# Reading an Antibody Interface on a Bacterial Protein

The surface at stake is a stretch of β-strand with loops beside it. Its strands offer charged residues (K5, E7, R47, E48, R52), polar ones (N14, S15, Q50, S51) and a less polar strip (A16, Y17, L19, L54). The loop from L67 to N72 adds two threonines, T68 and T69. The target is Group-specific protein, from the Bacillus cereus group.

Target sequence: MAVYKVEFSYDSGNSAYVLVETDMTHVQITNHFGNKLTDCAAIGYVREGQSRILALNNVTSITIALLTTAPNAVNIKDFIYYGK

The binder is an antibody Fv, a heavy-chain and a light-chain variable domain, each numbered sequentially from its first residue. Binder residues are named with their chain; residues named without one belong to the target.

Starting binder: VH: QVQLPESGPRLVKPSETLSLTCSVSGESISSNYYDWTWIRQHPGKGLEWIGNILSSGNANYSPSLKTRLTISIDTSKNQFYLRLNSATAADTAVYYCARGRDIFFVVSGSDNGMAVWGQGTTVTVSS VL: DIVMTQSPLSLPVTPGEPASISCRSSQSLVLGPDEAVLDWYLQKPGQSPQLLIYLNSNRASGVPDRFSGSGSGTYFTLKISRVEAEDVGVYYCMQDLQSPRTFGQGTKVEIK

A model of the two together, with the target as the first chain:
């Protein structure tokens, strides 16, 4: 299992990121979230007992970095994707 | 400038409810990037995080207080609240509100962490 | 809960000399090679706490560059390169990685 920081940059200049645990390679996770920008309006997940929704409509870029460790990463299979 | 004054009764009798208000000025409490936090400090002691709330109304509580504690928010008044039931002398403290931030959100031009604090209000629980 | 342990608890200092405060966490606070989710706060006498350092090594706005944070894993250090009289107060480390947020016990810095 690897942990990635997946950062979404918005046209406002703000950003948000999720910490993702997955067996995917860097290329595979890049393609995965690249496809979600095309296909989905939002990503849902649970962190610290709180449901969160990350809007994708105004994202201008994604940055993905491999991390050595990160507690409380969300397993990629536990994301919920909302359609456009 | 963002300010977070605390208000409420300074003297609470044992077994009654300790109730405090944090009034947020200079920004909207409805921000997706901040959480709204209560911290307390017993006389001569250190800081204790007691809970927070998101603008959605979703709150987290310190496990030691969870059974007695309610944190709530009113976005139309730009305020959030602390209620601590069944008060005892052990709840005597200075209570602070603060603006926290989930480290997973970056707000351009703003520091992470609890960069904004209220002035603190002393609550004494005594007969 | 993540336990934060500070050392020393009392630190008498002479103005102009360096000072160092350590903080140990019961679990790793590291988010990759660049970041640990560890903040430092100063509470001056009679005042509310103020943020000094966030994410281990970033000075908050308005904080003098004589303050620096470093560390990794479970061990972190706040350094004051040249202590000034206005630096007296109680210093707290805090982990902001997960709920409940937890502080160290505090380090009282005072002029000897």

Structures and binding outcomes here are all computed, not measured at the bench. The starting binder has no reliably placed pose, so its contacts cannot be read.

## 1. Heavy-chain position 35 and light-chain position 31

What happens when heavy-chain D35->Y, in CDR-H1, joins light-chain L31->I, in CDR-L1? The old contacts are unknown.

The design ranks higher than the start, and both swaps are kept. Heavy-chain Y35 now hydrogen-bonds to R47, E48 and R52, while light-chain I31 lies against Y17. Tyrosine can hydrogen-bond with acidic and basic neighbours alike, which may help here, but the two swaps cannot be credited separately.

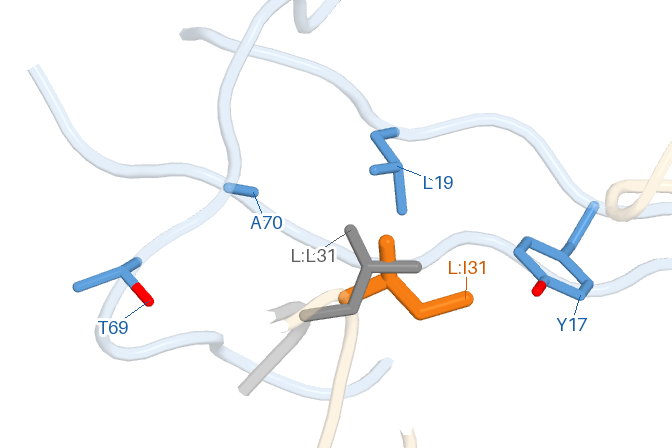
Light-chain L31->I near Y17, L19, T69 and A70, with the old side chain gray, the new one orange and the target's residues blue. Only one of the repeated predictions is pictured each time, with dashes for its possible hydrogen bonds; the text counts only contacts that most of the models share.

## 2. Heavy-chain positions 60 and 104, light-chain position 33

Three swaps come together: heavy-chain N60->Y in CDR-H2, heavy-chain F104->Y in CDR-H3 and light-chain P33->E in CDR-L1. Before them, N60 grazes E48 and Q50, P33 grazes L67, and F104 packs against Y17, L19 and R47 while pairing backbone to backbone with Y17. Do they improve on the running best?

Predicted affinity rises, and all three are carried forward. Heavy-chain Y60 packs on E48. Heavy-chain Y104 keeps its predecessor's contacts and adds a hydrogen bond to N72, as tyrosine's hydroxyl allows. Light-chain E33 makes only slight contact with T68. Which swap matters most is left open.

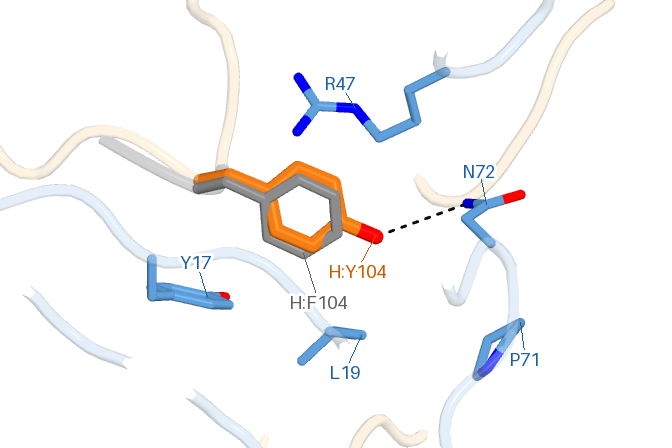
Heavy-chain F104->Y beside Y17, L19, R47, P71 and N72.

## 3. Light-chain position 32

Light-chain G32, in CDR-L1, has no side chain; its backbone hydrogen-bonds to T68 and T69. What does G32->H do?

The design ranks higher and becomes the running best. Light-chain H32 trades those backbone bonds for packing against Y17, L19, L67 and A70. Nearby, light-chain E33 now packs on L67 and hydrogen-bonds to the backbone of T68, though light-chain I31 and L97 lose contacts with the loop. The likely gain is an aromatic ring where glycine offers no side chain at all.

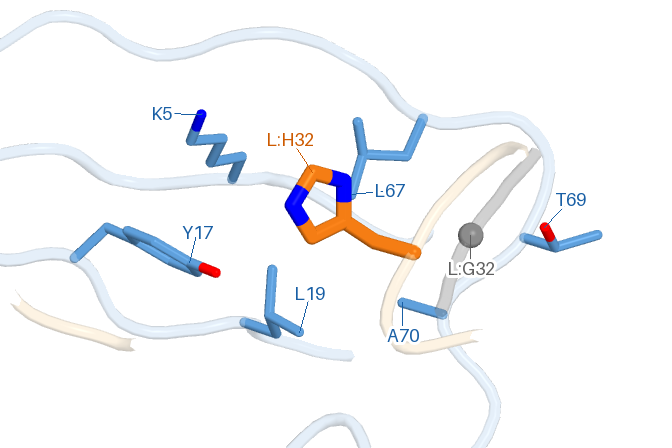
Light-chain G32->H near K5, Y17, L19, L67, T69 and A70, with the old binder laid onto the new pose.

## 4. Light-chain position 33

Light-chain E33 now packs on L67 and T68, and its side chain hydrogen-bonds to T68 and to the backbone of T68 and T69. Its own backbone also bonds with T69. Can threonine do the job, through E33->T?

Predicted affinity falls a long way, so glutamate stays. The model gives no dependable placement for the threonine, so no new contacts can be read. Threonine is shorter and uncharged, and probably cannot replace what glutamate's side chain does at the two threonines.

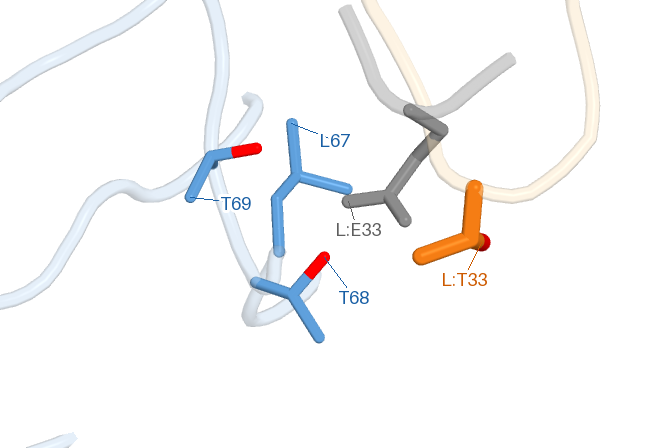
Light-chain E33->T beside L67, T68 and T69.

## 5. Heavy-chain position 108

Heavy-chain S108, in CDR-H3, hydrogen-bonds to N14 through its backbone. Is S108->K an improvement?

It is: the design ranks higher, and lysine is carried forward. Yet heavy-chain K108 only skims G13 and N14, and the backbone bond is no longer seen. Elsewhere, heavy-chain L54 now packs on R52 and light-chain H32 on K5. The contacts at position 108 itself do not explain the gain.

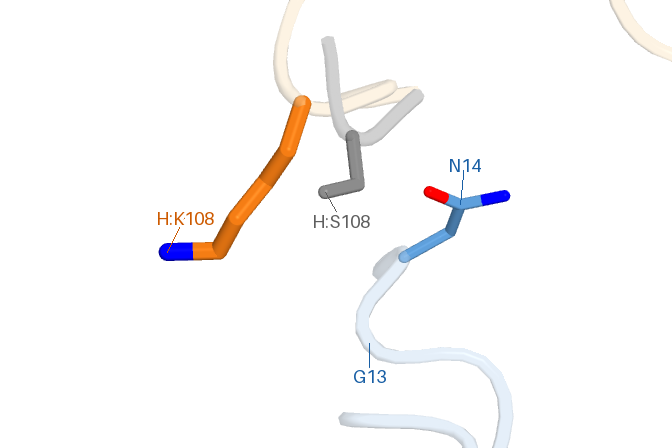
Heavy-chain S108->K near G13 and N14.

## 6. Heavy-chain position 60, with arginine

In the running best, heavy-chain Y60 packs on E48 and Q50 and hydrogen-bonds to R52. Arginine could pair with the acidic E48. Does Y60->R pay off?

The design ranks far lower, and tyrosine stays. Arginine does form the salt bridge with E48, and it bonds to Q50 as well, but the bond to R52 is gone. One plausible cost is a new positive charge in a patch that already holds R47 and R52.

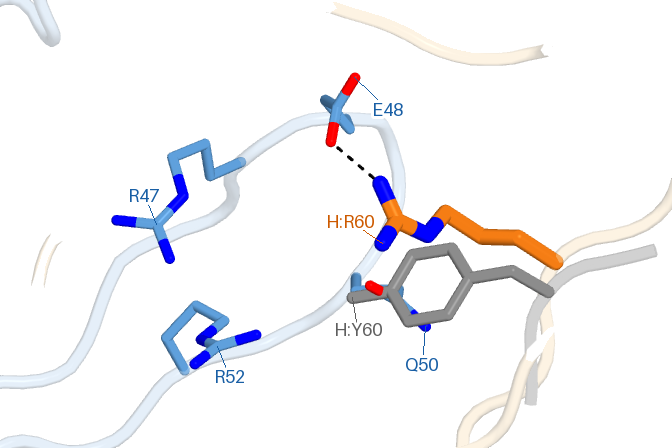
Heavy-chain Y60->R among R47, E48, Q50 and R52.

## 7. Heavy-chain position 60, with glutamine

Would a neutral, polar side chain fare differently in place of the same tyrosine, with its packing on E48 and Q50 and its bond to R52? The swap is heavy-chain Y60->Q.

This design also ranks lower, though the drop is not described as large, and the running best is unchanged. Glutamine hydrogen-bonds to E48, to that residue's backbone and to Q50, and packs on Q50. It has no bond to R52. With so many polar contacts present, the list does not clearly account for the loss.

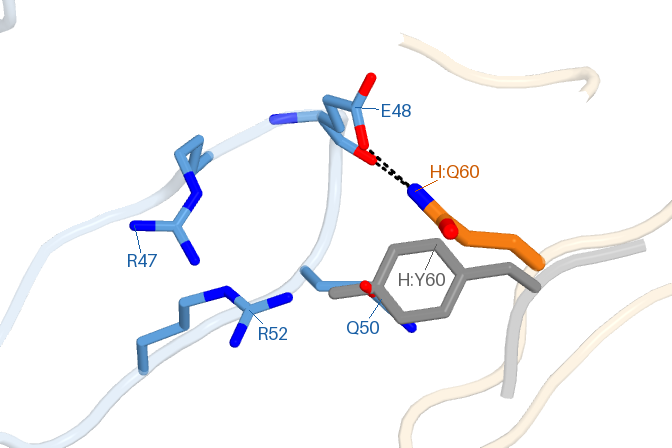
Heavy-chain Y60->Q among R47, E48, Q50 and R52.

## 8. Light-chain position 99

Light-chain S99, in CDR-L3, hydrogen-bonds to E48 through its backbone. Is there room for a large aromatic ring, with S99->F?

Predicted affinity drops sharply, and serine remains. The phenylalanine has no trustworthy position in the model. A bulky, nonpolar side chain is probably a poor neighbour for a charged glutamate.

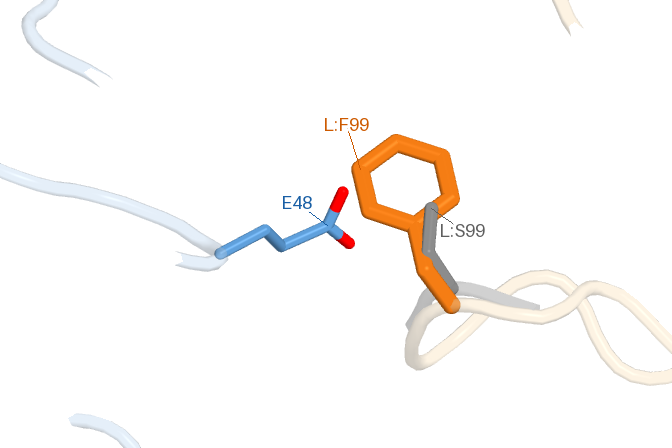
Light-chain S99->F near E48, with the variant laid onto the earlier design's pose.

## 9. Heavy-chain positions 35 and 60

Heavy-chain Y35 hydrogen-bonds to R52, as does heavy-chain Y60, which also packs on E48 and Q50. What if Y35->F removes one hydroxyl while Y60->R replaces the other tyrosine?

The design ranks far below the running best, and neither swap is kept. Heavy-chain F35 has only faint contact with Q50 and R52, and R60 makes the same salt bridge to E48 and bond to Q50 as before. Since Y60->R alone is already predicted to be very costly, the effect of F35 cannot be separated out.

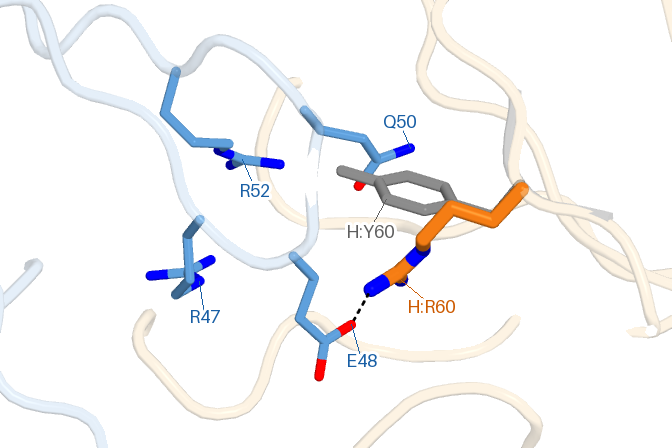
Heavy-chain Y60->R among R47, E48, Q50 and R52, from the design that also carries Y35->F.

## 10. Heavy-chain positions 58 and 105

Heavy-chain N58, in CDR-H2, packs on Q50 and hydrogen-bonds to the backbone of S51; heavy-chain F105, in CDR-H3, packs on A16. How does the pair N58->R and F105->L do?

Much worse: predicted affinity falls far, and both old residues stay. Heavy-chain R58 bonds to the backbone of G49 instead, and L105 still packs on A16. Nearby CDR-H2 contacts with E48, Q50 and R52 are lost. The larger, charged arginine may disturb that loop, but the pair was not split.

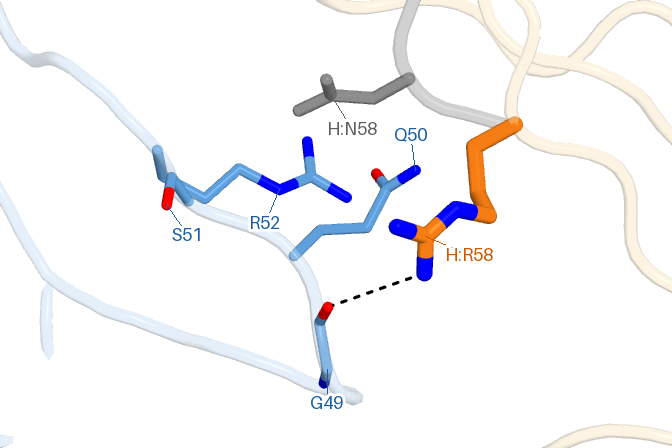
Heavy-chain N58->R near G49, Q50, S51 and R52.

## 11. Heavy-chain position 60 and light-chain position 30

Now heavy-chain Y60->L tests a purely nonpolar side chain where tyrosine packs on E48 and Q50 and bonds to R52. Alongside it, light-chain V30->A trims a CDR-L1 residue that just reaches P71. Does the pair hold up?

The design ranks far lower and is set aside. Leucine still packs on E48 and Q50, but cannot hydrogen-bond to R52 through its side chain, a likely part of the loss. Light-chain A30 touches P71 as lightly as valine did.

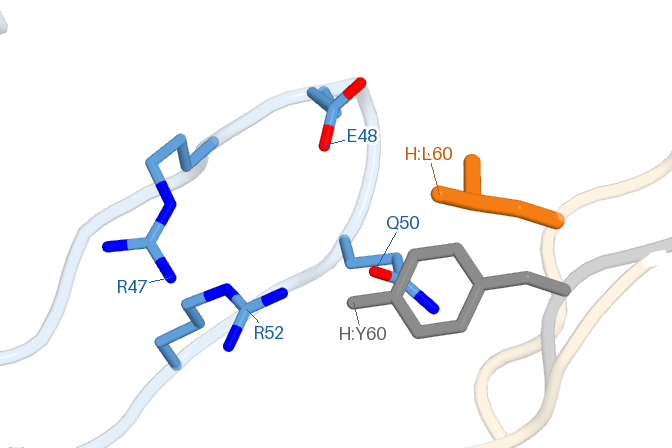
Heavy-chain Y60->L among R47, E48, Q50 and R52.

## 12. Heavy-chain positions 54, 102 and 105

Heavy-chain L54 packs on R52, D102 forms salt bridges with R47 and R52, and F105 packs on A16. What follows from L54->W, D102->W and F105->V together?

A steep fall in the ranking; the running best stands. None of the three new side chains is placed with confidence. Tryptophan cannot supply aspartate's negative charge to the two arginines, which probably hurts, though the shares of the three swaps are unknown.

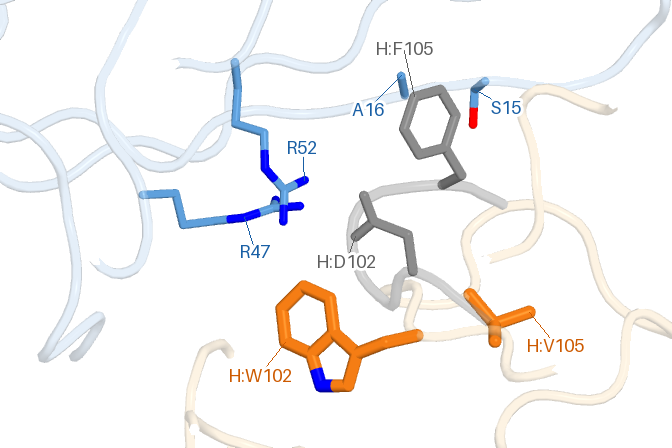
Heavy-chain D102->W and F105->V near S15, A16, R47 and R52, with the variant laid onto the earlier design's pose.

## 13. Heavy-chain positions 59 and 60

Heavy-chain A59 hydrogen-bonds to Q50 through its backbone, next to Y60 with its contacts to E48, Q50 and R52. What do A59->T and Y60->N do together?

The design ranks level with the running best, which is therefore kept. Heavy-chain T59 retains the backbone bond, and N60 bonds to Q50 alone. Fewer contacts without a predicted penalty is a puzzle the contacts do not solve; the threonine may or may not be compensating.

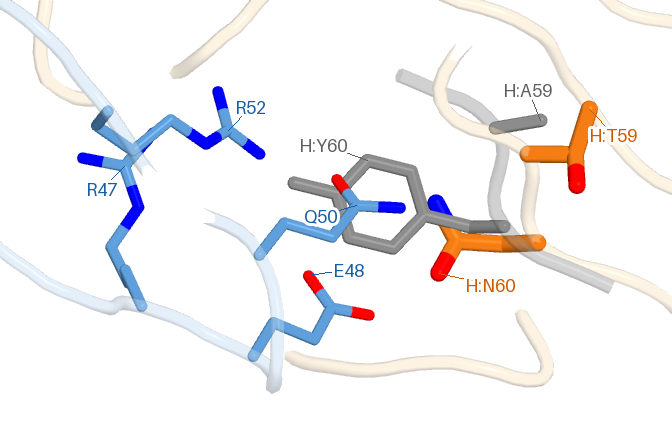
Heavy-chain A59->T and Y60->N near R47, E48, Q50 and R52.

## 14. Heavy-chain positions 35, 60 and 102

Heavy-chain Y35 and Y60 both bond to R52, Y60 also packs on E48 and Q50, and D102 forms salt bridges with R47 and R52. Can the interface absorb Y35->H, Y60->Q and D102->I at once?

Predicted affinity falls far, and all three are dropped. The binder settles in a different pose, where H35 and Q60 have no lasting contact and I102 only brushes Q50. Losing aspartate's charge opposite two arginines is a likely contributor, but not an isolated one.

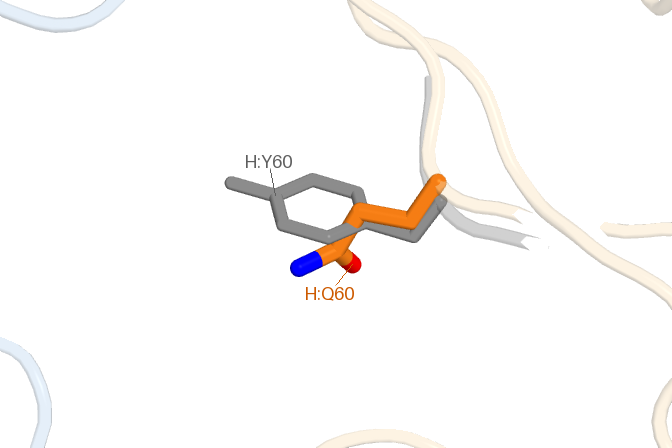
Heavy-chain Y60->Q with the old binder laid onto the new pose, where no target residue is close enough to be drawn.

## 15. Heavy-chain position 108 and light-chain position 101

Heavy-chain K108 lightly touches G13 and N14, while light-chain R101, in CDR-L3, forms a salt bridge with E48. How does the design respond to K108->L and R101->Y?

It ranks far lower, so lysine and arginine remain. Neither new side chain has a dependable position. Tyrosine carries no positive charge to pair with E48, a probable part of the loss, although the leucine swap could contribute too.

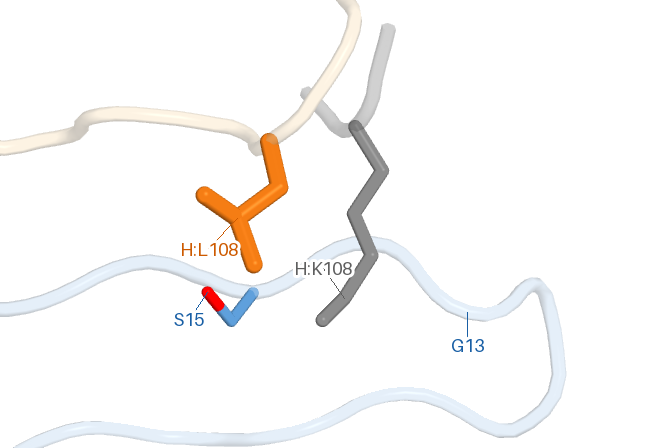
Heavy-chain K108->L near G13 and S15.

## 16. Heavy-chain positions 33 and 103

Heavy-chain Y33, in CDR-H1, has no lasting contact with the target, and I103, in CDR-H3, hydrogen-bonds to Y17 through its backbone. What do Y33->F and I103->P bring?

The design ranks higher, and both swaps are kept. Heavy-chain F33 just meets N14, P103 retains the backbone bond to Y17, and light-chain H32 gains a hydrogen bond to Y17. These small changes do not show which swap helps, or why.

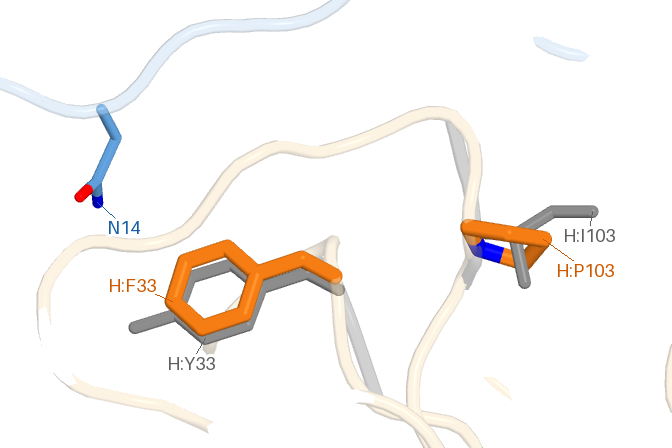
Heavy-chain Y33->F and I103->P near N14.

## The best design

This last design is the overall best, and it ranks far above the start. It carries heavy-chain Y33->F, D35->Y, N60->Y, I103->P, F104->Y and S108->K, with light-chain L31->I, G32->H and P33->E.

Final binder: VH: QVQLPESGPRLVKPSETLSLTCSVSGESISSNFYYWTWIRQHPGKGLEWIGNILSSGNAYYSPSLKTRLTISIDTSKNQFYLRLNSATAADTAVYYCARGRDPYFVVKGSDNGMAVWGQGTTVTVSS VL: DIVMTQSPLSLPVTPGEPASISCRSSQSLVIHEDEAVLDWYLQKPGQSPQLLIYLNSNRASGVPDRFSGSGSGTYFTLKISRVEAEDVGVYYCMQDLQSPRTFGQGTKVEIK

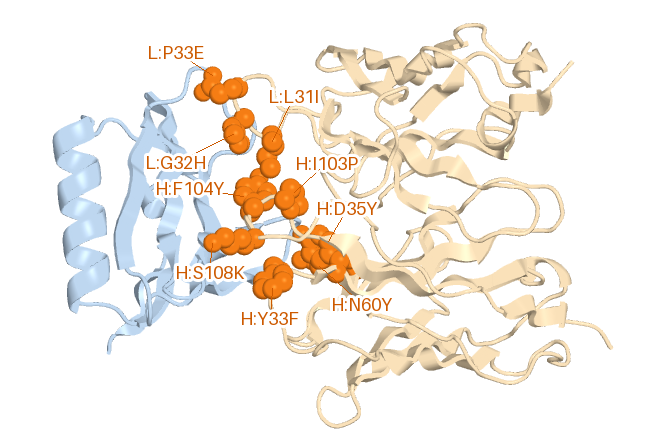
The whole final complex, with the target pale blue, the binder pale orange and the side chains that differ from the start shown as orange spheres.

## What this target wants from a binder

The predictions favor matching charge to charge. Heavy-chain D102 faces R47 and R52, and light-chain R101 faces E48; designs that lose either charge rank far lower, though always with other swaps present. Light-chain S99 also meets E48, and there the predictions favor a small polar residue over phenylalanine.

At the loop, light-chain E33 serves T68 and T69, and threonine alone is a poor substitute. Beside it, light-chain H32 gives Y17, L19 and L67 an aromatic partner that glycine cannot. Heavy-chain Y104 and F105 cover Y17, L19 and A16, with their individual worth untested.

Heavy-chain position 60 suits tyrosine. Arginine and glutamine each rank lower alone, leucine does so in company, and asparagine holds level only alongside A59->T. Heavy-chain Y35 and N58 are best left alone, on evidence from combined swaps. Lysine at heavy-chain 108 is favored over serine for reasons the contacts do not show.

What to avoid, then, is added positive charge near R47 and R52, bulky nonpolar groups beside E48, and the loss of either charged partner.